Client: The target is a DUF3515 domain-containing protein from Nocardioides sp.

Target sequence: MCTSDGSVPPASRRLGSIRTRGAVALTAVLAMATVSGCGSDEVALPSPSPANPAQEQRCRDLIDALPKTVADQPSRAVDPPDALGAAWGDPAITLTCGDRMPTEFDRFSACQVVDNVAWFVPDQQLYDDDRDAELATVGRRPVVRVHLPATYRPDGLAAVMVDLAPAVTQHLRLVKRCR

Starting minibinder: QQYYLQRYLTYYDRRRGRLIIIARFIDEYGRRIDPTFIFRDGRLYYDDDDDYGYYDERLAEFLLDRLQ

Predicted starting complex, target first:
């Protein structure tokens, strides 16, 4: 969020004192420099490196198919603009395509299947609504990873899975089912 | 066969008129299972990446009792 203070003068001194004449001539120049320190609205994304050009193309096709809203949040511009990813809302829900699986994932990890897409979420995050969630597709190439700020929970976790499932099933090649 | 519901979350998908239930059960031997259910029109469906259909009726009945 943009919160660099204060280019706005603290004009709270309107002392309505008001009534006395003595006047404080003050206010003649309330033309204070109201400086908005807001930076860019783009969401910075990491730059994953897909393993080969075919995976990179699948990522681009996936990104073109992503919904305009995820967990009821509108899409946002990303930086760099050609990043293999997308973002929604503020704070941002982010998606990257072509990442590695998280190092926490192993052959004993559970997965959560929604609409034929298997996801891994670290156990400490899955059922703790006070924590951000890191989701990764399981058994598909290329891998998609999603960051979900805790502010969208509890509903946002399953909402992300539901909202992304059409694009994932259409564009990420299933290579192994989660059993 | 005994199952213990350890944790779950629910999400109502308004666009499709269904309740998504992501759950963790532990069986009597301490093994974890993590089913996802879809509840719609009074019926419970099991959603996995192999097949889409009814889950084990005992798990479904157990879950429905907790969701009432």
């Amino acid at each position: 969020m943009c919160t660099s203070d204060g280019s706005v003068p603290p004009a709270s001194r309107r002392l309505g004192s008001i009534r006395t004449r003595g006047a404080v001539a003050l206010t003649a120049v309330l033309a204070m420099a109201t400086v908005s320190g807001c930076g860019s609205d783009e969401v910075a994304l990491p730059s994953p490196s897909p393993a080969n050009p075919a995976q990179e193309q699948r990522c681009r096709d996936l990104i073109d198919a992503l919904p305009k809203t995820v967990a009821d949040q509108p899409s946002r511009a990303v930086d760099p603009p050609d990043a293999l990813g997308a973002a929604w809302g503020d704070p941002a829900i982010t998606l990257t395509c072509g990442d590695r699986m998280p190092t926490e994932f192993d052959r004993f990890s559970a997965c959560q299947v929604v609409d034929n897409v298997a996801w891994f979420v670290p156990d400490q995050q899955l059922y703790d609504d006070d924590r951000d969630a890191e989701l990764a597709t399981v058994g598909r190439r290329p891998v998609v990873r999603v960051h979900l700020p805790a502010t969208y929970r509890p509903d946002g976790l399953a909402a992300v899975m539901v909202d992304l499932a059409p694009a994932v099933t259409q564009h990420l090649r299933l290579v192994k089912r989660c059993r | 066969q005994q199952y213990y519901l350890q944790r779950y979350l629910t999400y109502y998908d308004r666009r499709r008129g269904r309740l998504i239930i992501i759950a963790r059960f532990i069986d009597e031997y301490g093994r974890r299972i993590d089913p996802t259910f879809i509840f719609r029109d009074g019926r419970l469906y099991y959603d996995d990446d192999d097949d889409y259909g009814y889950y084990d009726e005992r798990l479904a009945e157990f879950l429905l009792d907790r969701l009432q």

Consultant: Every structure here is computed, and each verdict on binding comes from those models rather than from measurement.

Client: Does the I22A, D34R, I38H variant represent an improvement in binding?

Consultant: No, a large predicted regression. Binder I22 rests against target Q112 and binder D34 against target A110, while I38 has no lasting contact. The variant cannot be placed reliably, so blame is hard to assign. The starting sequence remains the working design.

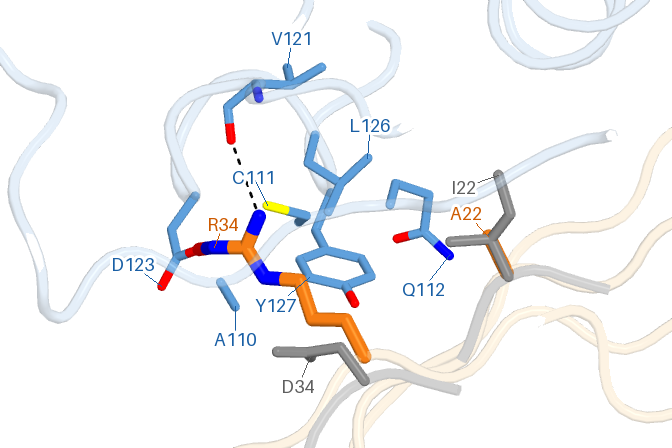
D34R and I22A near target A110 and Q112, with old side chains gray, new ones orange and target residues blue. Each close-up shows one of several predicted models, with close polar atoms joined by dashes; the text follows the consensus of the predictions, so the two can differ.

Client: Is binding preserved with R18L and R24I?

Consultant: No, it's predicted to be greatly reduced. These strand arginines form salt bridges, R18 with target D115 and R24 with target D123. Hydrocarbon side chains cannot do that. I24 lies against target L126 and Y127, and binder R16 takes over at D115, but apparently neither compensates.

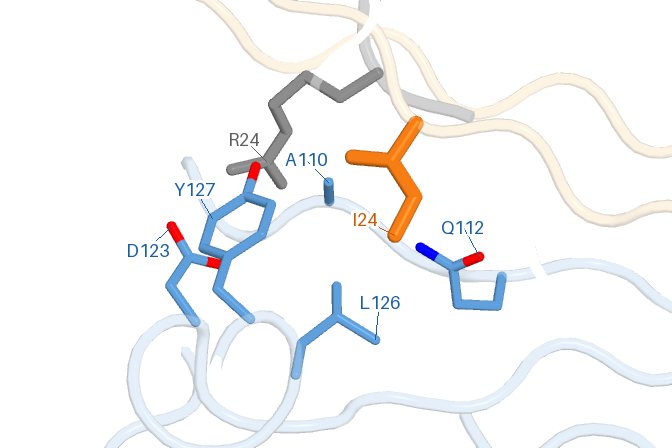
R24I beside target D123, L126 and Y127.

Client: In what direction, if any, would R16Y with I22V move binding?

Consultant: Sharply downward in the prediction, with no dependable pose. Binder R16, in a loop, only grazes target V162. Valine shortens the side chain that meets target Q112, which may loosen the fit, though the tyrosine could also be responsible.

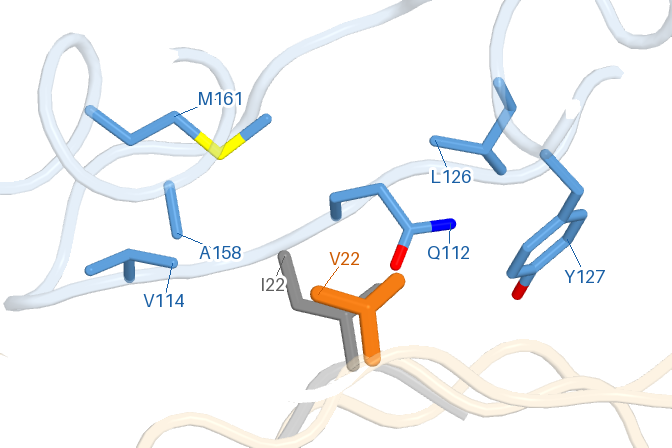
I22V among target Q112, V114 and A158.

Client: Do Y11A, A23I and D50T improve binding?

Consultant: No, they make predicted binding much worse and leave the pose uncertain. Binder Y11 covers target D155, A158, A159 and V162, a helical surface too broad for alanine. Threonine also gives up the charge that pairs D50 with target R177, and isoleucine adds bulk near target Y127.

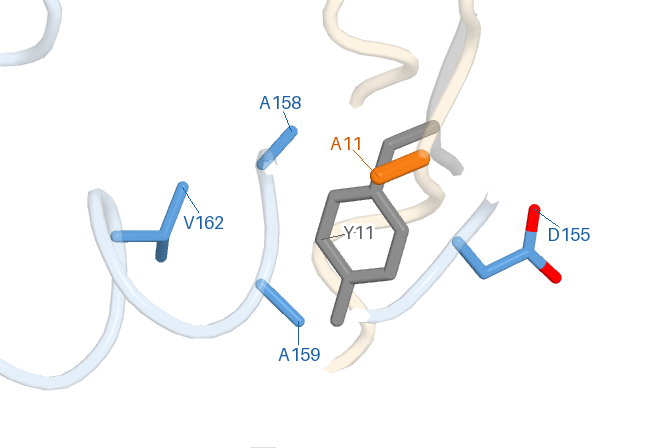
Y11A facing target D155, A158, A159 and V162.

Client: Compared with the working design, has the L9D, D47L version improved binding?

Consultant: No, predicted binding has declined steeply, and no clear pose emerges. Aspartate puts a charge where binder L9 leans on target Y127. Leucine removes a like charge near target D115, but cannot make D47's hydrogen bond to that residue's backbone.

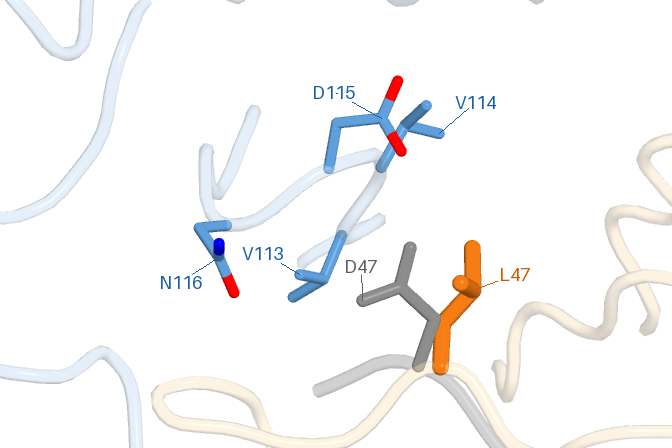
D47L beside target V114, D115 and N116.

Client: Does the R7L, L9F, D48T variant represent an improvement?

Consultant: No, a predicted regression. On the binder's first strand, L7 keeps the contact with target Y127, and F9 reaches both Y127 and L157. T48 stays as marginal as the aspartate was. These contacts don't explain the decline.

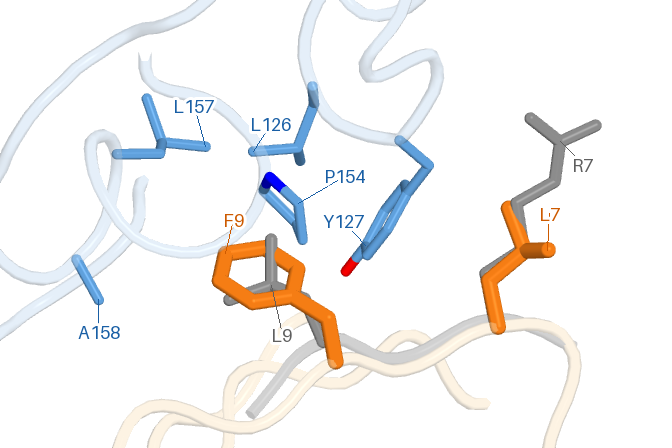
L9F and R7L near target Y127 and L157.

Client: Is binding preserved with A23V and R24K?

Consultant: No, the models show it much reduced and give no trustworthy pose. Lysine keeps the charge but lacks arginine's flat, branched tip, which may matter against target D123 and Y127. Valine, however, enlarges a neighboring strand position that only brushes Y127, so the cause is open.

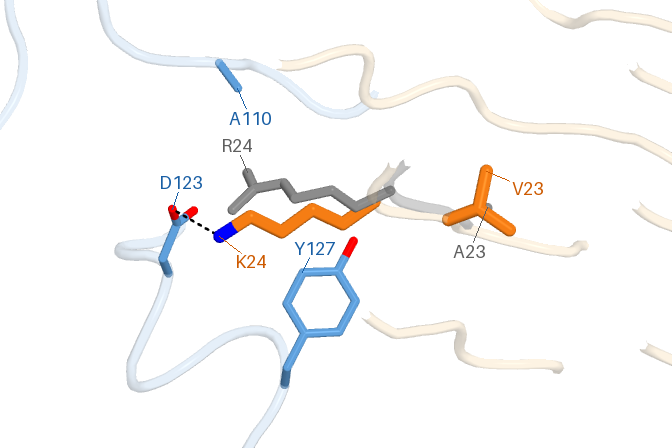
R24K and A23V near target D123 and Y127.

Client: Which way, if any, would R7D with R24Y move binding?

Consultant: Far downward, as modelled. Both new side chains still touch target Y127, but tyrosine loses the salt bridge to target D123. Replacing positive charges with a neutral ring and an acid probably suits this acidic spot poorly.

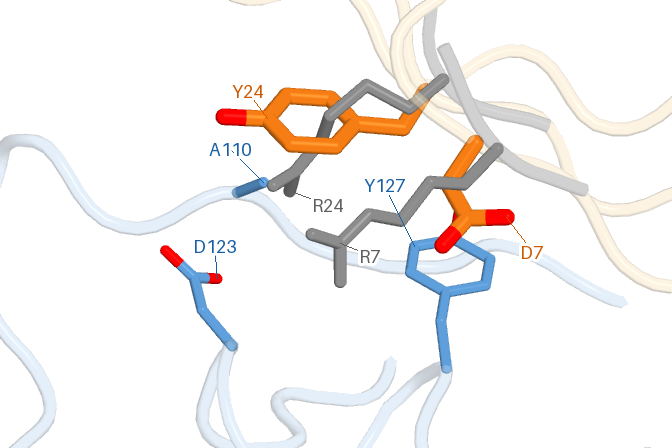
R24Y and R7D beside target D123 and Y127.

Client: Do D34Y and D49S improve binding?

Consultant: No, they make predicted binding worse. Binder Y34 extends from target A110 to Q112 and L126 and hydrogen-bonds to D123, but binder I22 loses Q112. S49 gives up the loop's hydrogen bonds to target R177 and C178. The losses may outweigh the tyrosine's gains.

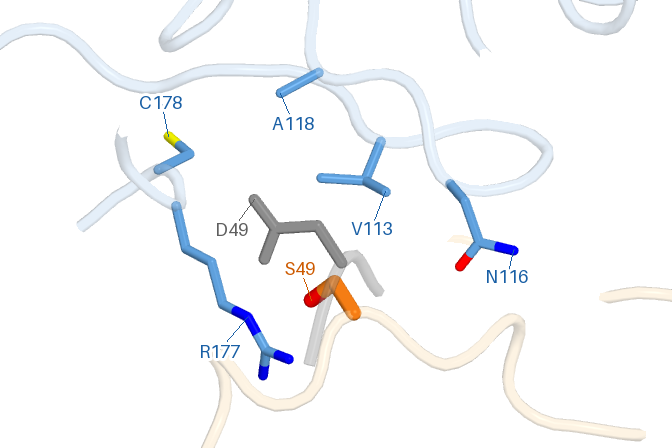
D49S near target V113, R177 and C178.

Client: Against the working design, has the R7F, D48N version improved binding?

Consultant: Yes, predicted binding has improved, and this becomes the working design. Binder F7 lies against target L126 as well as Y127, a hydrophobic pair well suited to an aromatic ring. Binder Q6 and R24 gain hydrogen bonds to Y127, while L9 slips off it. N48 has no stable contact, but it removes a negative charge, so either change could contribute.

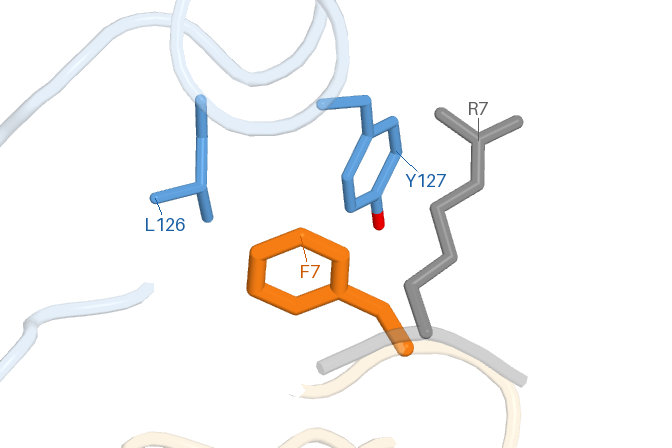
R7F beside target L126 and Y127.

Client: Does the R16W, I20M variant represent an improvement?

Consultant: No, a large predicted regression, without a reliable pose. Binder R16 only skims target V162 and P166, and I20 skims V114 and V162. Such light contacts don't account for the loss.

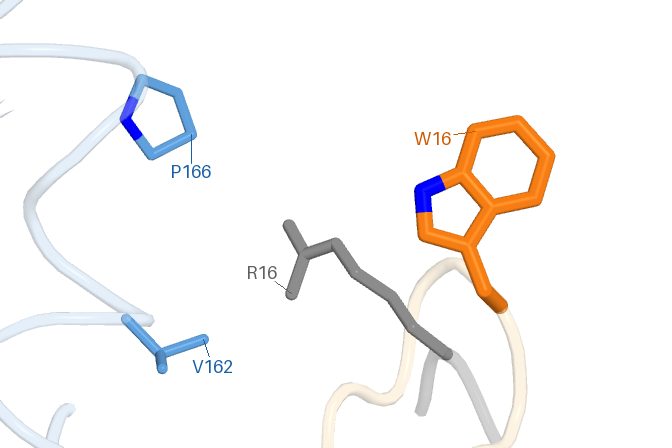
R16W near target V162 and P166.

Client: Is binding preserved with R18I, R24F and D50S?

Consultant: No, it's expected to be far weaker. Binder positions 18 and 24 again lose their salt bridges to target D115 and D123, though F24 touches Y127. Position 50 is marginal before and after. Binder R15 and R16 find acidic partners, yet the result suggests that the placement of the charges matters.

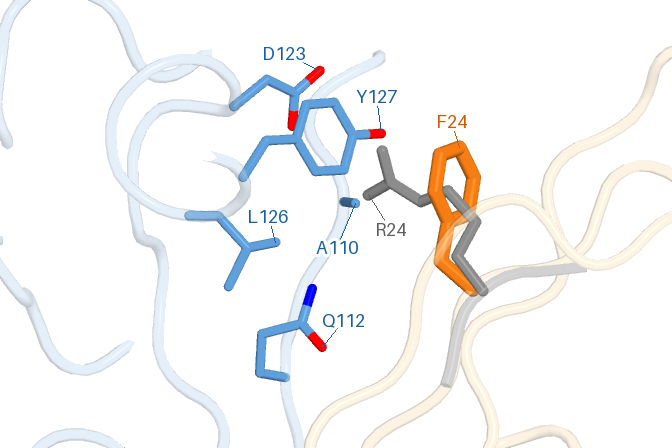
R24F near target D123, L126 and Y127.

Client: In what direction, if any, would L9P with I22V move binding?

Consultant: Steeply downward in the models, with the pose unresolved. Binder L9 now makes little contact, but proline lacks a backbone NH and can disrupt a strand. Valine also trims the side chain lying against target Q112 and V114.

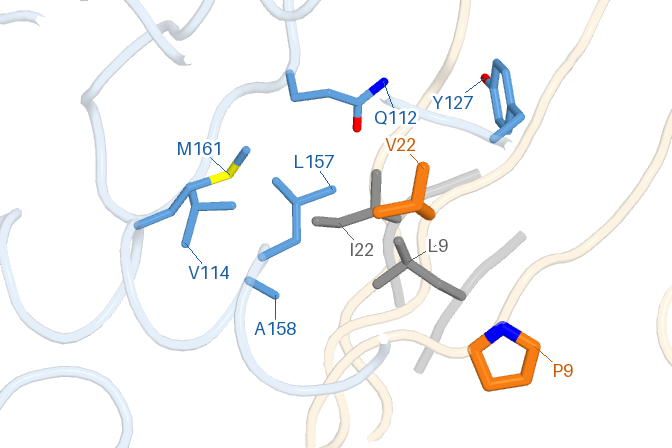
I22V and L9P near target Q112, V114, L157 and A158.

Client: Do L9S, D34N and T36S improve binding?

Consultant: No, the prediction is roughly neutral, so the working design stays. Binder S9 hydrogen-bonds to the target backbone at P154 and A158. N34 loses a salt bridge to target R179 but still bonds to Q112, and S36 keeps threonine's bond to the V113 backbone. Small polar residues seem tolerated here in combination.

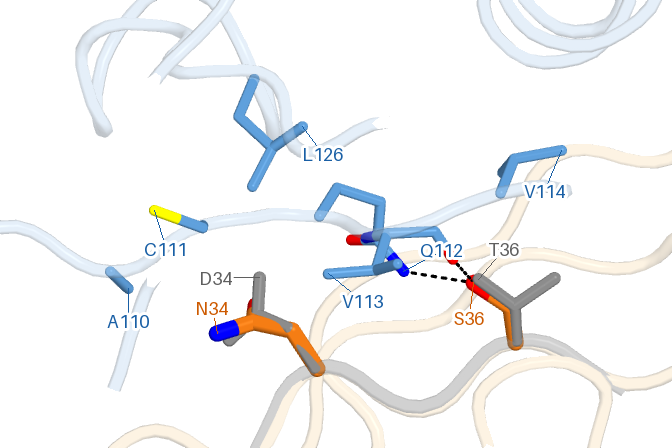
D34N and T36S near target Q112 and V113, with the old binder laid onto the new pose.

Client: Compared with the working design, has the Y11R, R16K, R24E version improved binding?

Consultant: No, predicted binding has declined heavily, and the placement is uncertain. Glutamate puts a negative charge where R24 pairs with target D123, and arginine replaces the ring covering the largely nonpolar patch around target A158. Either could outweigh the conservative R16K.

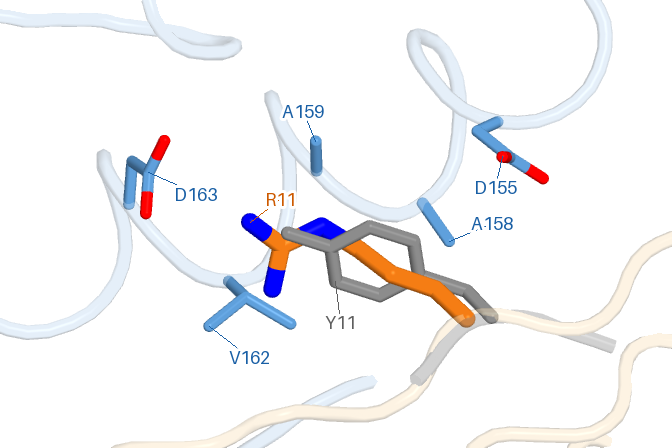
Y11R facing target D155, A158, A159 and V162.

Client: Does the D47N, A60K, R66E variant represent an improvement?

Consultant: Yes, a large predicted improvement, making it the working design. Binder D47 sits close to the like-charged target D115. Asparagine removes that repulsion, keeps the bond to D115's backbone and adds another to D115. Binder N48 now bonds to the target backbone at V113 and D115. D47N is the likeliest cause, since the helix positions 60 and 66 make no lasting contact, but it isn't tested alone.

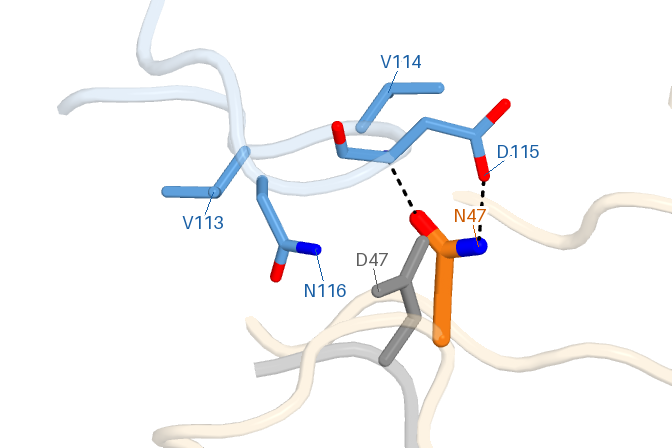
D47N beside target V114, D115 and N116.

Client: Is binding preserved with Y11V, R16V and N47F?

Consultant: No, it's predicted to be greatly reduced, with no convincing pose. Valine offers less surface than Y11 to the target helix around A158, and phenylalanine's side chain cannot hydrogen-bond to target D115. R16 has only faint contacts to lose.

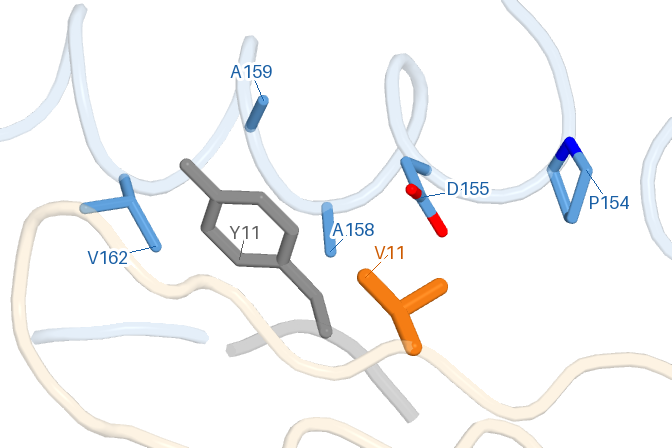
Y11V facing target D155, A158, A159 and V162.

Client: Which way, if any, would R32F, D49S and D51Y move binding?

Consultant: Downward, by prediction. Binder F32 loses arginine's salt bridge to target D123 and its bond to the F108 backbone, and S49 lets go of target N116. Y51 trades a salt bridge to target R179 for broad contact, including V113, L174 and R177, which apparently cannot replace the polar links.

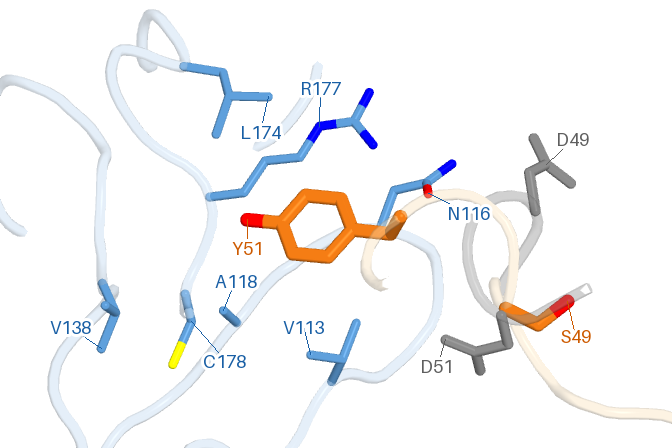
D51Y and D49S near target V113, N116 and R177, with the old binder laid onto the new pose.

Client: Which design is best overall?

Consultant: The one carrying R7F, D47N, D48N, A60K and R66E. It is predicted to bind far better than the start, with a confidently modelled interface.

Final sequence: QQYYLQFYLTYYDRRRGRLIIIARFIDEYGRRIDPTFIFRDGRLYYNNDDDYGYYDERLKEFLLDELQ

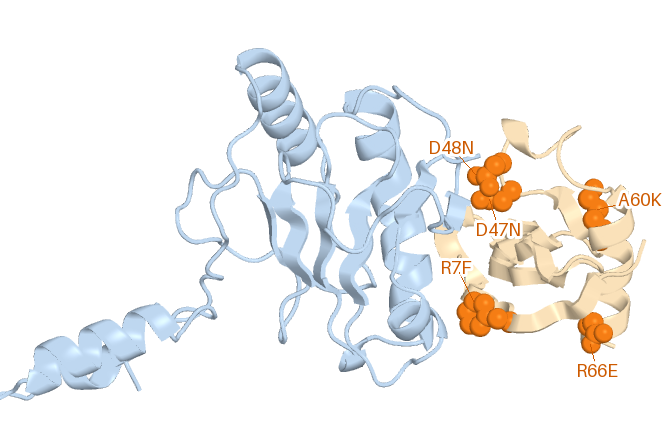
The final complex, with the target pale blue, the binder pale orange and side chains that differ from the start as orange spheres.

Client: What does this target want from a binder?

Consultant: The predictions favor aromatic rings at binder position 7, against target L126 and Y127, and position 11, over A158, A159 and V162, with isoleucine at 22 against Q112 and V114. They favor binder arginines at 18, for target D115, and at 24 and 32, for D123.

Along the target's Q112 to N116 stretch, they favor hydrogen-bonding side chains at binder positions 34, 36 and 47 to 49, notably neutral asparagines at 47 and 48. Binder aspartates at 50 and 51 complement target R177 and R179.

They argue against shrinking binder Y11 or I22, replacing those arginines, leaving an acid beside target D115, or trading polar links for bulk. Since every variant combines changes, each single-position preference remains an inference.